Our target is a bacterial NusG domain-containing protein, with this sequence: MLRLTLGDKILIGGLLLLSLASYPLLRTLMTEGSQVQIETDGRIFQVVSLDVDQTIAVPGPLGATFVVIHAGAVHVSASPCHNKICVNTGEISYAGQMIVCVPNKVVVRVIGKQELPYDAVTQ

Our binder is a nanobody of 120 residues, which starts out like this: QVQLQESGGGLVQPGGSLRLSCAASGLTGSVYYNSWYRQAPGKERELVATTRSDGSQTQYADSVKGRFTISRDNAKNTVSLQMNSLKPEDTAVYYCNLYEQRGPNFDGYWGQGTQVTVSS

This is the structural model for those sequences.
């Protein structure tokens, strides 16, 4: 049986509160995204820069889903899905945000800045 | 004007093989991806296989994995579907689909379809 002192209980409670509070704080301090990862059927279809305006046609079981990157944000402009949830999600631009088109098995995910690739420990 | 010409369909017994081909002409941009779809009587059209033009992503419907192989000949602008171990449920009209990228624009093209019938 674990014996917990008052200090132990305060530490455990503090860590739990920090964990629970960290999510909303992270959303207010979210970093801007730098890349868009597009997946089909659980596999990466394409990774592109948020800084390059473009439209990407993404294959799916129901047909093409069109992913538009404009002015540092990404949205789905058209999808073969009947419920149009992914079209109606609007734009996303912050790291960790995503748009999911479940019937067409397409996921559009914003990825934050990645550190430069290291070829050695001196970078 | 982009045209897609499918060939290779026909009647085959269960367990047999067929190879479908789709030749593209009239492209003014770069091929983005190629796909094969099929539509059986009374069913909605479904994706069978797709491949990105650079070969980095190839995907198959679960019902055809291990039996069908999509391949592309970039020199001839031809995409093929090798279909092995055919089953009666593979009976359908098979359609070639291609997306071409021209700058920021995409255009999709469909072939006329080729009938594949698997019957004993």
């Amino acid at each position: 049986m674990l014996r917990l002192t008052l200090g132990d209980k305060i530490l455990i409670g503090g860590l739990l509160l920090l964990s629970l509070a960290s999510y909303p704080l992270l959303r207010t301090l979210m970093t801007e995204g730098s890349q868009v990862q597009i997946e089909t059927d659980g596999r990466i279809f394409q990774v592109v820069s948020l800084d390059v305006d473009q439209t990407i046609a993404v294959p799916g079981p129901l047909g093409a889903t069109f992913v538009v990157i404009h002015a540092g944000a990404v949205h789905v402009s058209a999808s073969p899905c009947h419920n149009k949830i992914c079209v109606n999600t609007g734009e996303i631009s912050y790291a960790g945000q995503m748009i999911v088109c479940v019937p067409n098995k397409v996921v559009v995910r914003v990825i934050g800045k990645q550190e430069l690739p290291y070829d050695a420990v001196t970078q | 004007q982009v045209q897609l010409q499918e060939s290779g369909g026909g009647l085959v017994q269960p367990g047999g093989s067929l190879r479908l081909s789709c030749a593209a002409s009239g492209l003014t941009g770069s091929v983005y991806y190629n796909s094969w779809y099929r539509q059986a009587p009374g069913k909605e059209r479904e994706l069978v296989a797709t491949t990105r033009s650079d070969g980095s992503q190839t995907q198959y419907a679960d019902s055809v994995k291990g039996r069908f192989t999509i391949s592309r000949d970039n020199a001839k602008n031809t995409v093929s579907l090798q279909m092995n171990s055919l089953k009666p449920e593979d009976t359908a009209v098979y359609y070639c689909n291609l997306y071409e990228q021209r700058g920021p624009n995409f255009d999709g093209y469909w072939g006329q379809g080729t009938q594949v019938t698997v019957s004993s």

The site is a patch of target strands, including Arg43 to Gln46, Thr55 to Pro59, Ala64 and Phe66, together with nearby loops such as Gly60 to Gly63. The nanobody meets it with its three binding loops, CDR1, CDR2 and CDR3, and a little of its framework. Numbering runs straight along each chain and follows no antibody scheme. Every structure and binding effect here is computed; nothing has been measured.

We begin, with the starting design as the current lead, at p.Phe106Met. This CDR3 phenylalanine rests against the target's Thr55, Ile56, Ala57 and Phe66. If the swap were made, binding would be compromised, according to the prediction. The variant finds no reliable placement on the target. Perhaps, in this setting, a flexible methionine cannot cover the surface that the flat ring spans.

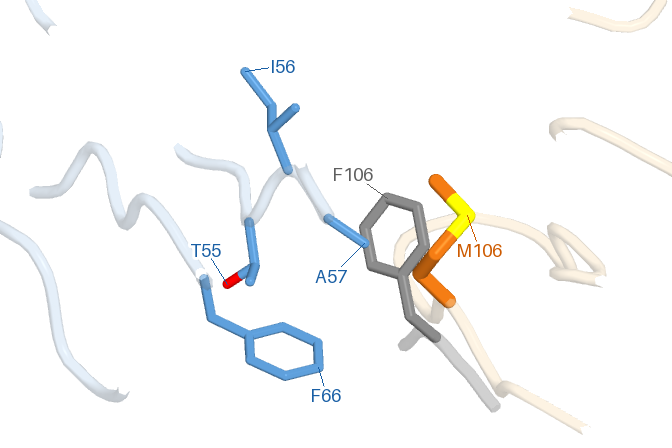
Here is p.Phe106Met, overlaid on the earlier pose by target Thr55, Ile56, Ala57 and Phe66, with the old side chain gray, the new one orange and target residues blue. Dashes in these pictures mark polar contacts in a single prediction; the text goes by what most predictions agree on, which may be fewer bonds.

Round two pairs p.Arg52Asn in CDR2 with p.Pro104Ser in CDR3. The arginine lies against target Phe45, while the proline just grazes target Thr55. Seemingly, this variant's predicted affinity is far lower than the current lead's. Its position is uncertain. Asparagine may be too short to cover Phe45, but either swap could be responsible.

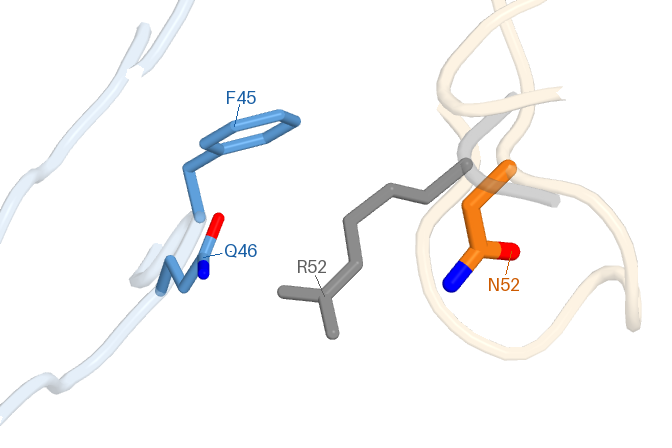
The p.Arg52Asn swap is overlaid on the earlier pose beside target Phe45 and Gln46.

Next come p.Tyr32Val and p.Phe106Leu. The CDR1 tyrosine hydrogen-bonds to target Gln46 and leans on Ile56 and Ala57, the same stretch that binder Phe106 covers. This pair versus the current lead: much weaker predicted binding. No convincing complex emerges. Trading both rings for smaller branched side chains plausibly leaves that strand poorly covered.

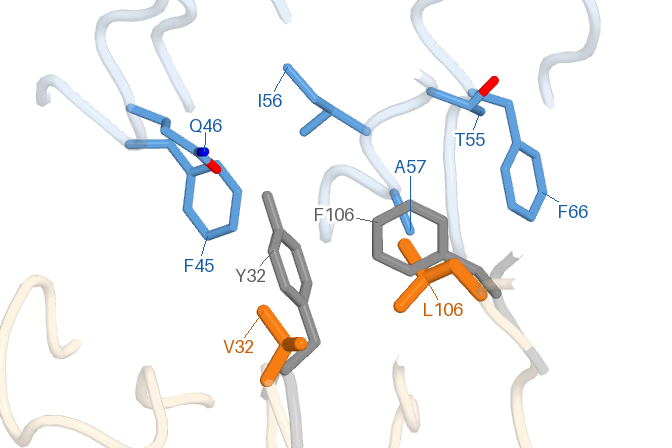
Both p.Tyr32Val and p.Phe106Leu appear on the earlier pose, near target Gln46, Ile56, Ala57 and Phe66.

Round four changes neighbors in CDR1, with p.Tyr33Phe and p.Asn34Asp. The tyrosine sits on target Ala57 and Pro59, and the asparagine has no consistent partner on the target. If we made these swaps, we would expect binding to suffer. The variant cannot be placed with confidence, so we cannot tell what the lost hydroxyl or the added negative charge does.

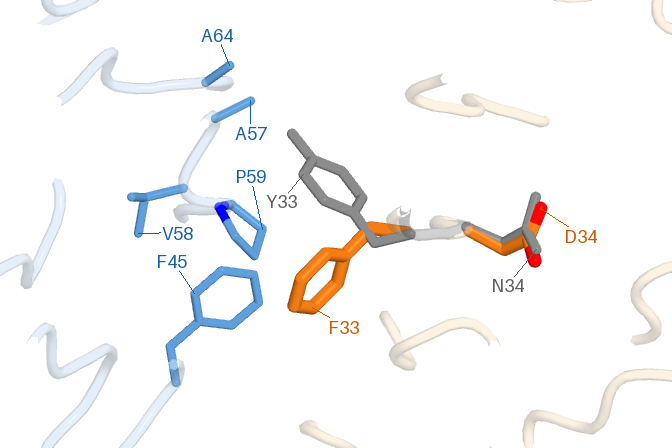
The earlier pose carries p.Tyr33Phe and p.Asn34Asp, with target Phe45, Ala57 and Pro59 in view.

Now take p.Tyr32Asp with p.Thr58Ser. The tyrosine, again, meets target Gln46, Ile56 and Ala57, while the CDR2 threonine makes no lasting target contact. Computed affinity appears to fall far below the current lead's, and the pose is unresolved. A short, charged aspartate seems a poor partner for isoleucine and alanine, although its effect is not isolated here.

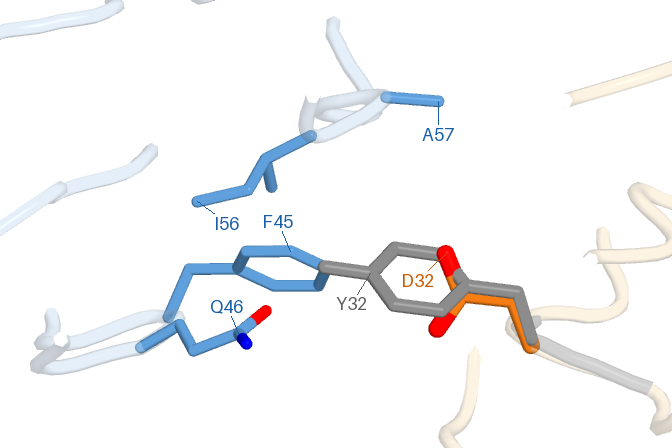
We see p.Tyr32Asp on the earlier pose, among target Phe45, Gln46, Ile56 and Ala57.

Round six combines p.Tyr33Trp, at the ring over target Ala57 and Pro59, with p.Gln57Leu, at a CDR2 glutamine touching target Phe45. Against the current lead: far weaker binding in the model. There is no trustworthy pose to inspect. Tryptophan might crowd its neighbors, or leucine might suit the glutamine's place badly.

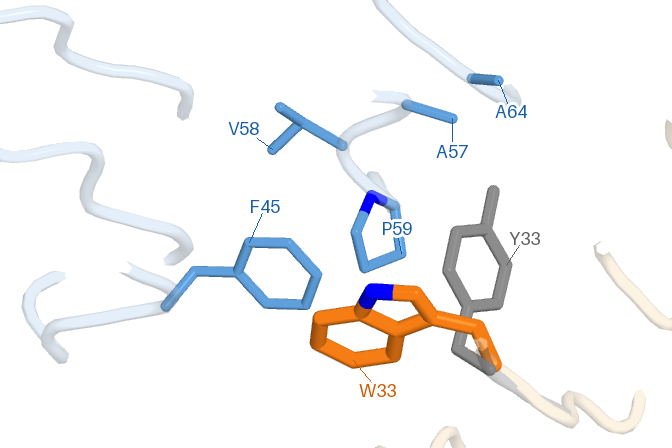
This overlay on the earlier pose shows p.Tyr33Trp near target Phe45, Ala57 and Pro59.

Then we have p.Pro104Leu alone, at the CDR3 proline that only brushes target Thr55. Were it made, binding is predicted to be badly compromised. No dependable placement results, and so faint a contact does not explain so large an effect. The shape of the loop may be involved.

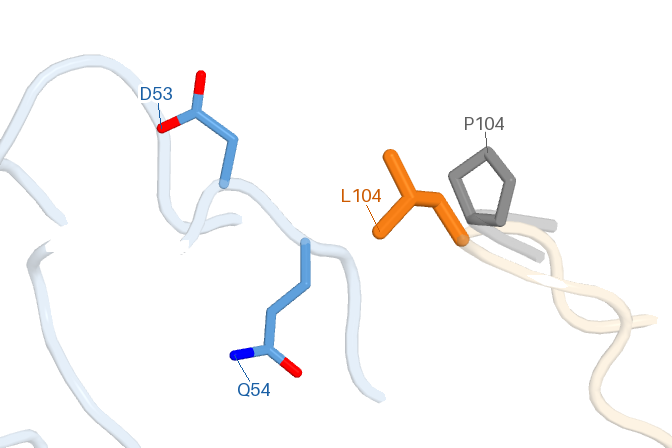
Target Asp53 and Gln54 are drawn with p.Pro104Leu, overlaid on the earlier pose.

Round eight takes p.Tyr33Phe by itself, removing just the hydroxyl from the ring on target Ala57 and Pro59. Modelled affinity seems far lower than the current lead's, with no settled pose. That suggests the hydroxyl matters, though it shows no hydrogen bond to the target that would tell us why. Notice that the loss was milder when p.Asn34Asp came with it.

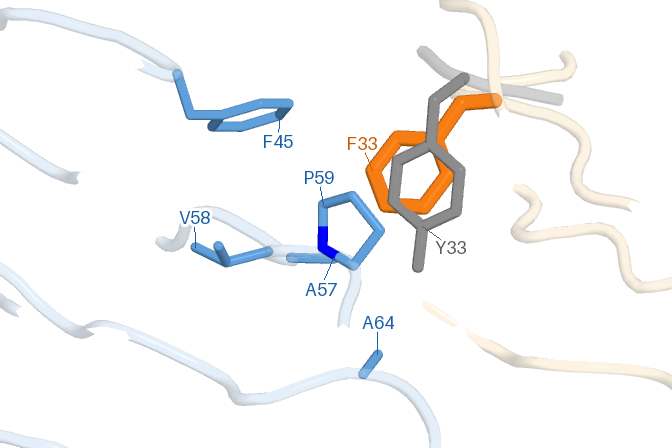
This close-up shows p.Tyr33Phe with target Phe45, Ala57, Val58, Pro59 and Ala64.

Round nine brings p.Gln57Phe and p.Pro104Arg. The glutamine lies against target Phe45, and the proline skims target Thr55. The pair versus the current lead: stronger predicted binding, so both swaps go forward. Binder Phe57 now spreads across target Thr40, Arg43, Ile44 and Phe45, and binder Arg104 reaches target Val52. Elsewhere, binder Tyr33 picks up target Phe45, and binder Tyr99 picks up target Ala57. A broad ring and a longer reach probably enlarge the interface, but we cannot divide the credit.

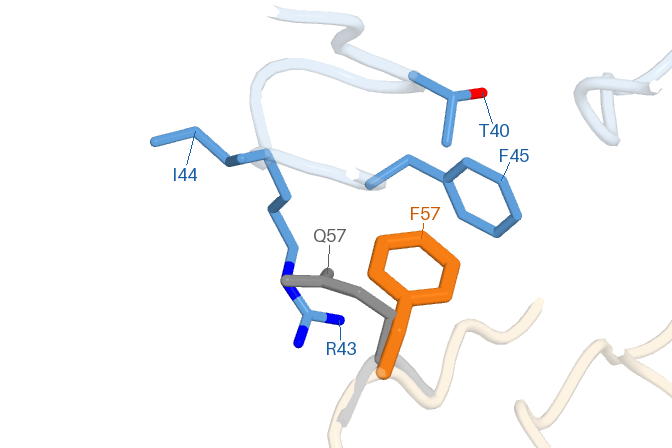
Here p.Gln57Phe is shown with target Thr40, Arg43, Ile44 and Phe45.

On that new lead comes p.Arg52Tyr. The arginine here both lies against target Phe45 and hydrogen-bonds to its backbone. If tyrosine took over, we would expect binding to be severely impaired. The model gives no firm pose. A rigid ring presumably cannot copy the way arginine runs along a side chain while offering a hydrogen bond to the backbone.

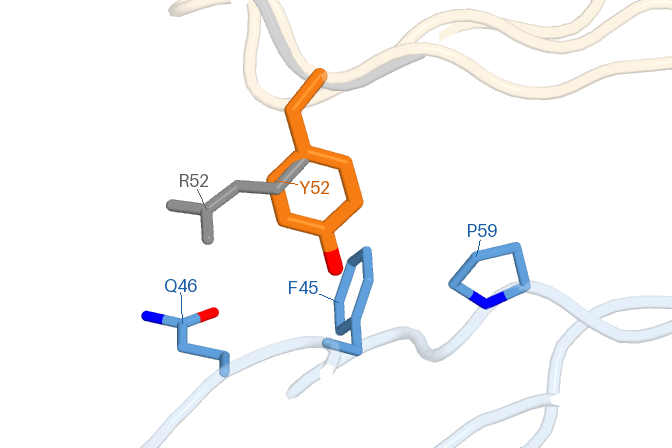
The p.Arg52Tyr variant is laid onto the earlier pose by target Phe45, Gln46 and Pro59.

Round eleven joins p.Gln59Asn in CDR2 to p.Tyr99Phe in CDR3. The glutamine hydrogen-bonds to target Asp41, and the tyrosine nestles against target Ala57, Ala64 and Phe66. Seemingly, predicted affinity is higher than the current lead's, and we keep both. Binder Asn59 hydrogen-bonds to target Arg43 as well as Asp41, while Phe99 retains the tyrosine's partners. The shorter amide may fit that charged corner better, and a plain ring may suit the nonpolar patch. Neither is tested alone.

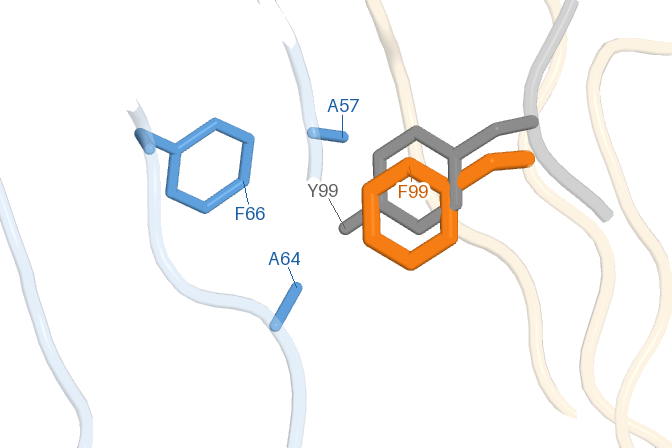
Target Ala57, Ala64 and Phe66 are drawn around p.Tyr99Phe.

Next is p.Thr50Gly, at a CDR2 threonine that rests on target Pro59. Glycine versus the current lead: much weaker computed binding. The complex is no longer well defined. Removing the side chain probably leaves a gap by the proline, and may also loosen the binder's backbone.

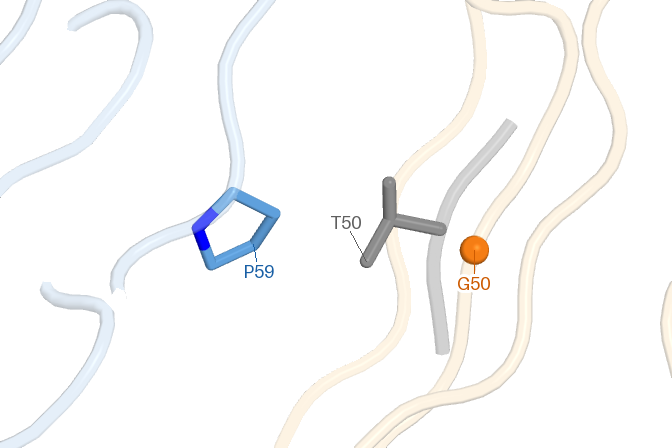
This view shows p.Thr50Gly beside target Pro59.

Round thirteen makes p.Tyr33Val and p.Arg52Ile. The tyrosine covers target Phe45, Ala57 and Pro59; the arginine bonds to the Phe45 backbone and touches Phe45 and Gln46. If both were replaced, predicted binding would drop sharply. No clear pose remains. These short, branched side chains supply neither a ring nor a hydrogen bond, which fits the earlier losses at both positions.

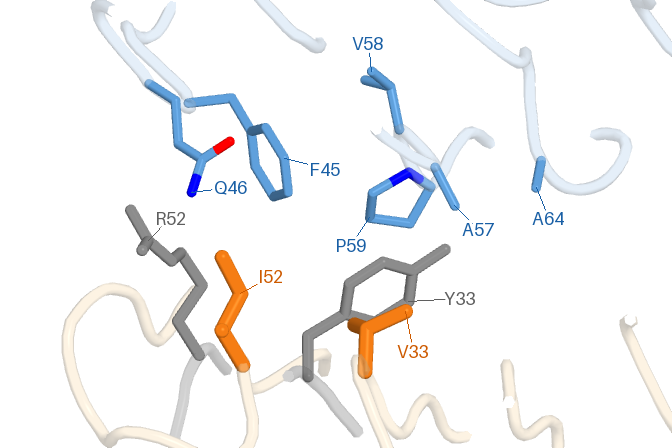
Here are p.Tyr33Val and p.Arg52Ile, with target Phe45, Gln46, Ala57 and Pro59.

Now consider p.Tyr33Gly with p.Phe106Tyr. The old tyrosine has the partners we just saw, and the phenylalanine lies along target Thr55, Ile56 and Ala57. Affinity, as computed, looks far lower than the current lead's. The nanobody adopts a different pose, with its Gly33 making no stable contact and its Tyr106 over target Phe45 and Pro59. The new ring may be occupying ground that the missing one vacated, without making up for it.

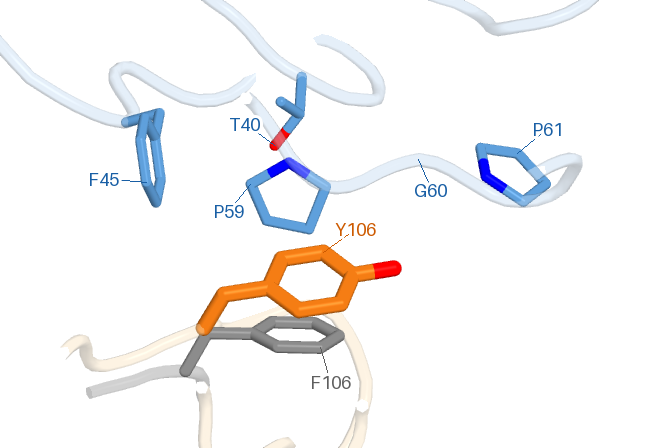
The old binder is laid onto the new pose to show p.Phe106Tyr near target Phe45, Pro59, Gly60 and Pro61.

Round fifteen is p.Arg52Val, at the arginine that holds the target's Phe45 backbone and touches Phe45 and Gln46. Valine versus the current lead: weaker, by prediction. It still touches Phe45, but the hydrogen bond and the Gln46 contact are gone. Binder Tyr32 also loses target Ile56, and binder Tyr33 loses target Phe45, so the arginine may help seat CDR1 too.

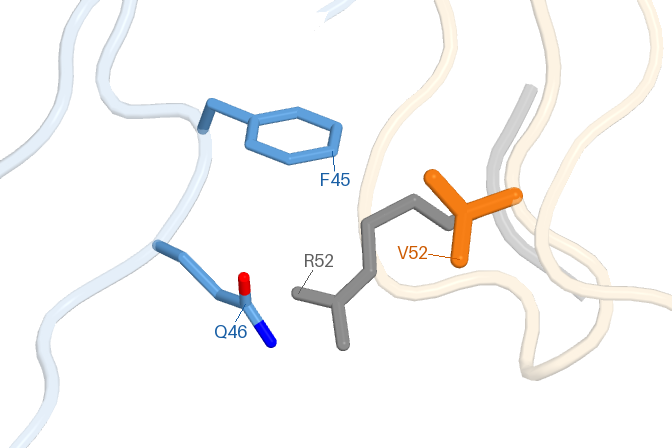
We see p.Arg52Val next to target Phe45 and Gln46.

With p.Thr50Tyr we return to the threonine on target Pro59. If this swap were made, the model says, binding would be greatly compromised. Yet the tyrosine reaches target Thr40 and Phe45 as well as Pro59, and binder Tyr32 gains target Ala57. Binder Tyr33, however, loses target Phe45, so the large ring may be intruding on its neighbor. Together with glycine, this suggests a space that suits a small side chain. Touching more of the target is no guarantee of a better fit.

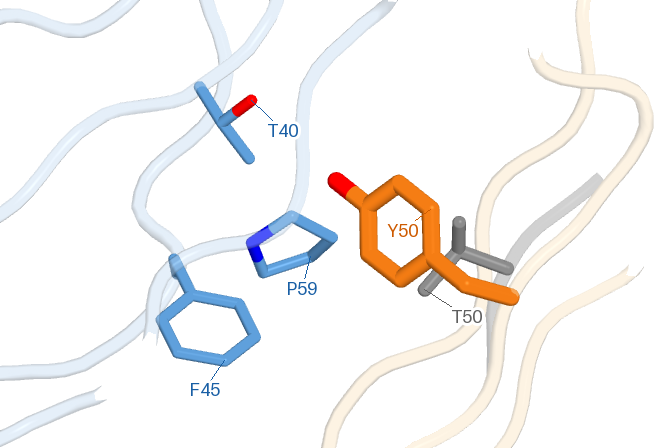
This is p.Thr50Tyr with target Thr40, Phe45 and Pro59.

Round seventeen tries p.Asn59Gln and p.Arg104Ser. The asparagine hydrogen-bonds to target Asp41 and Arg43, while the arginine now lies against target Asp53 and bonds to its backbone. Seemingly, modelled affinity is lower than the current lead's. Binder Gln59 touches and bonds to Asp41 but gives up Arg43, and binder Ser104 merely grazes target Thr55. Lost hydrogen bonding at either end of the site could account for it.

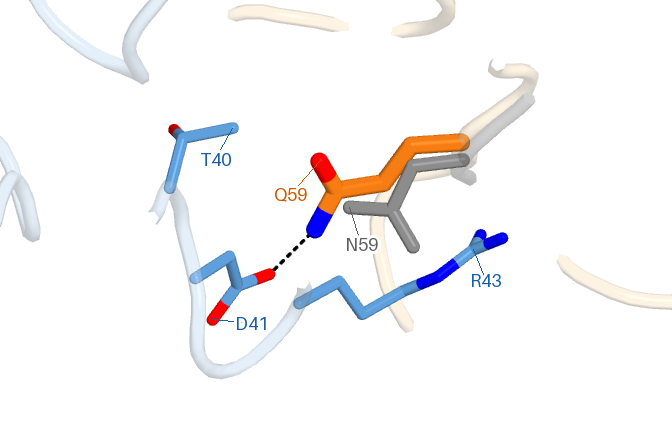
The p.Asn59Gln swap appears with target Thr40, Asp41 and Arg43.

Round eighteen applies p.Phe106Met to the current lead, where the ring touches target Thr55, Ile56 and Ala57. Methionine versus that lead: stronger predicted binding, and the swap is kept. It holds the same partners, while binder Tyr37 gains target Gly63 and binder Arg104 stops resting against target Asp53. Remember that this very swap lost in round one. There, the ring also touched target Phe66, which it no longer did going into this round. Perhaps a flexible chain suits the narrower job, though the contacts do not settle it.

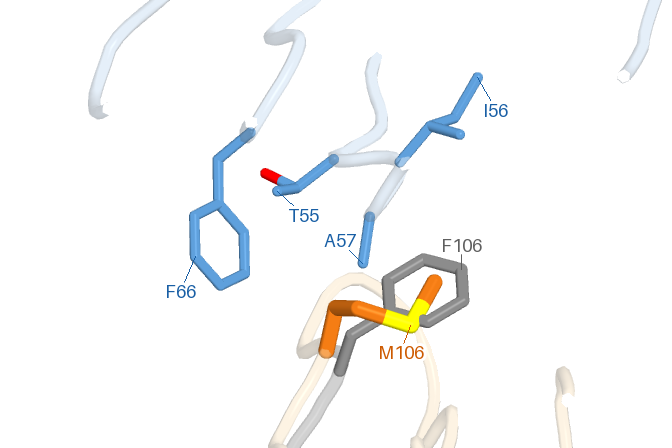
Here p.Phe106Met is drawn with target Thr55, Ile56, Ala57 and Phe66.

That gives us the best design overall, carrying p.Gln57Phe, p.Gln59Asn, p.Tyr99Phe, p.Pro104Arg and p.Phe106Met. It is predicted to bind far better than the starting nanobody, with moderate confidence in the modelled interface. Its sequence is: QVQLQESGGGLVQPGGSLRLSCAASGLTGSVYYNSWYRQAPGKERELVATTRSDGSFTNYADSVKGRFTISRDNAKNTVSLQMNSLKPEDTAVYYCNLFEQRGRNMDGYWGQGTQVTVSS

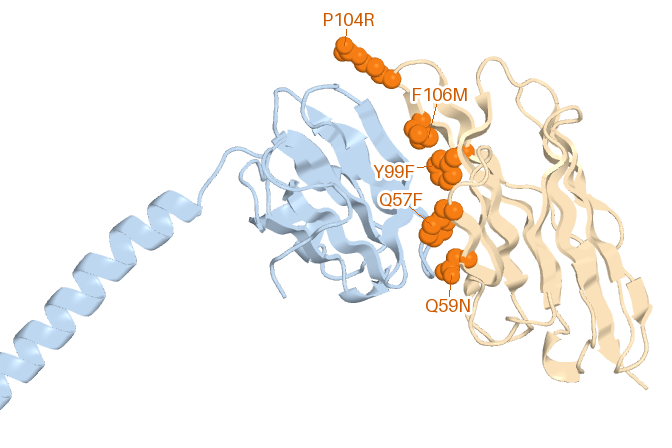
The whole final complex has the target in pale blue, the binder in pale orange, and side chains that differ from the start as orange spheres.

So what does this target want? The predictions favor a binder that surrounds target Phe45 and covers the strand from Thr55 to Pro59. On the binder, that means tyrosines at 32 and 33, the former bonding to target Gln46, and arginine at 52, bonding to the Phe45 backbone. It means a small threonine at 50 against target Pro59, and a nonpolar side chain at 106, with methionine preferred once the other swaps are in place. Framework Tyr37 and Leu47 meet the target's Gly60 loop, but were never varied.

The predictions also favor binder Phe57 across target Thr40 and Arg43 to Phe45, binder Asn59 bonding to target Asp41 and Arg43, and binder Phe99 on target Ala57, Ala64 and Phe66. Each arrived in a paired swap, as did Arg104, which has no steady contact in the final model, so their individual worth is uncertain.

They argue against shrinking or otherwise altering the CDR1 tyrosines, even by the hydroxyl at 33, against replacing Arg52, against glycine or a bulky ring at 50, and against leucine at 104. And as position 106 shows, a swap that loses in one setting can be worth trying again once the rest of the interface has changed.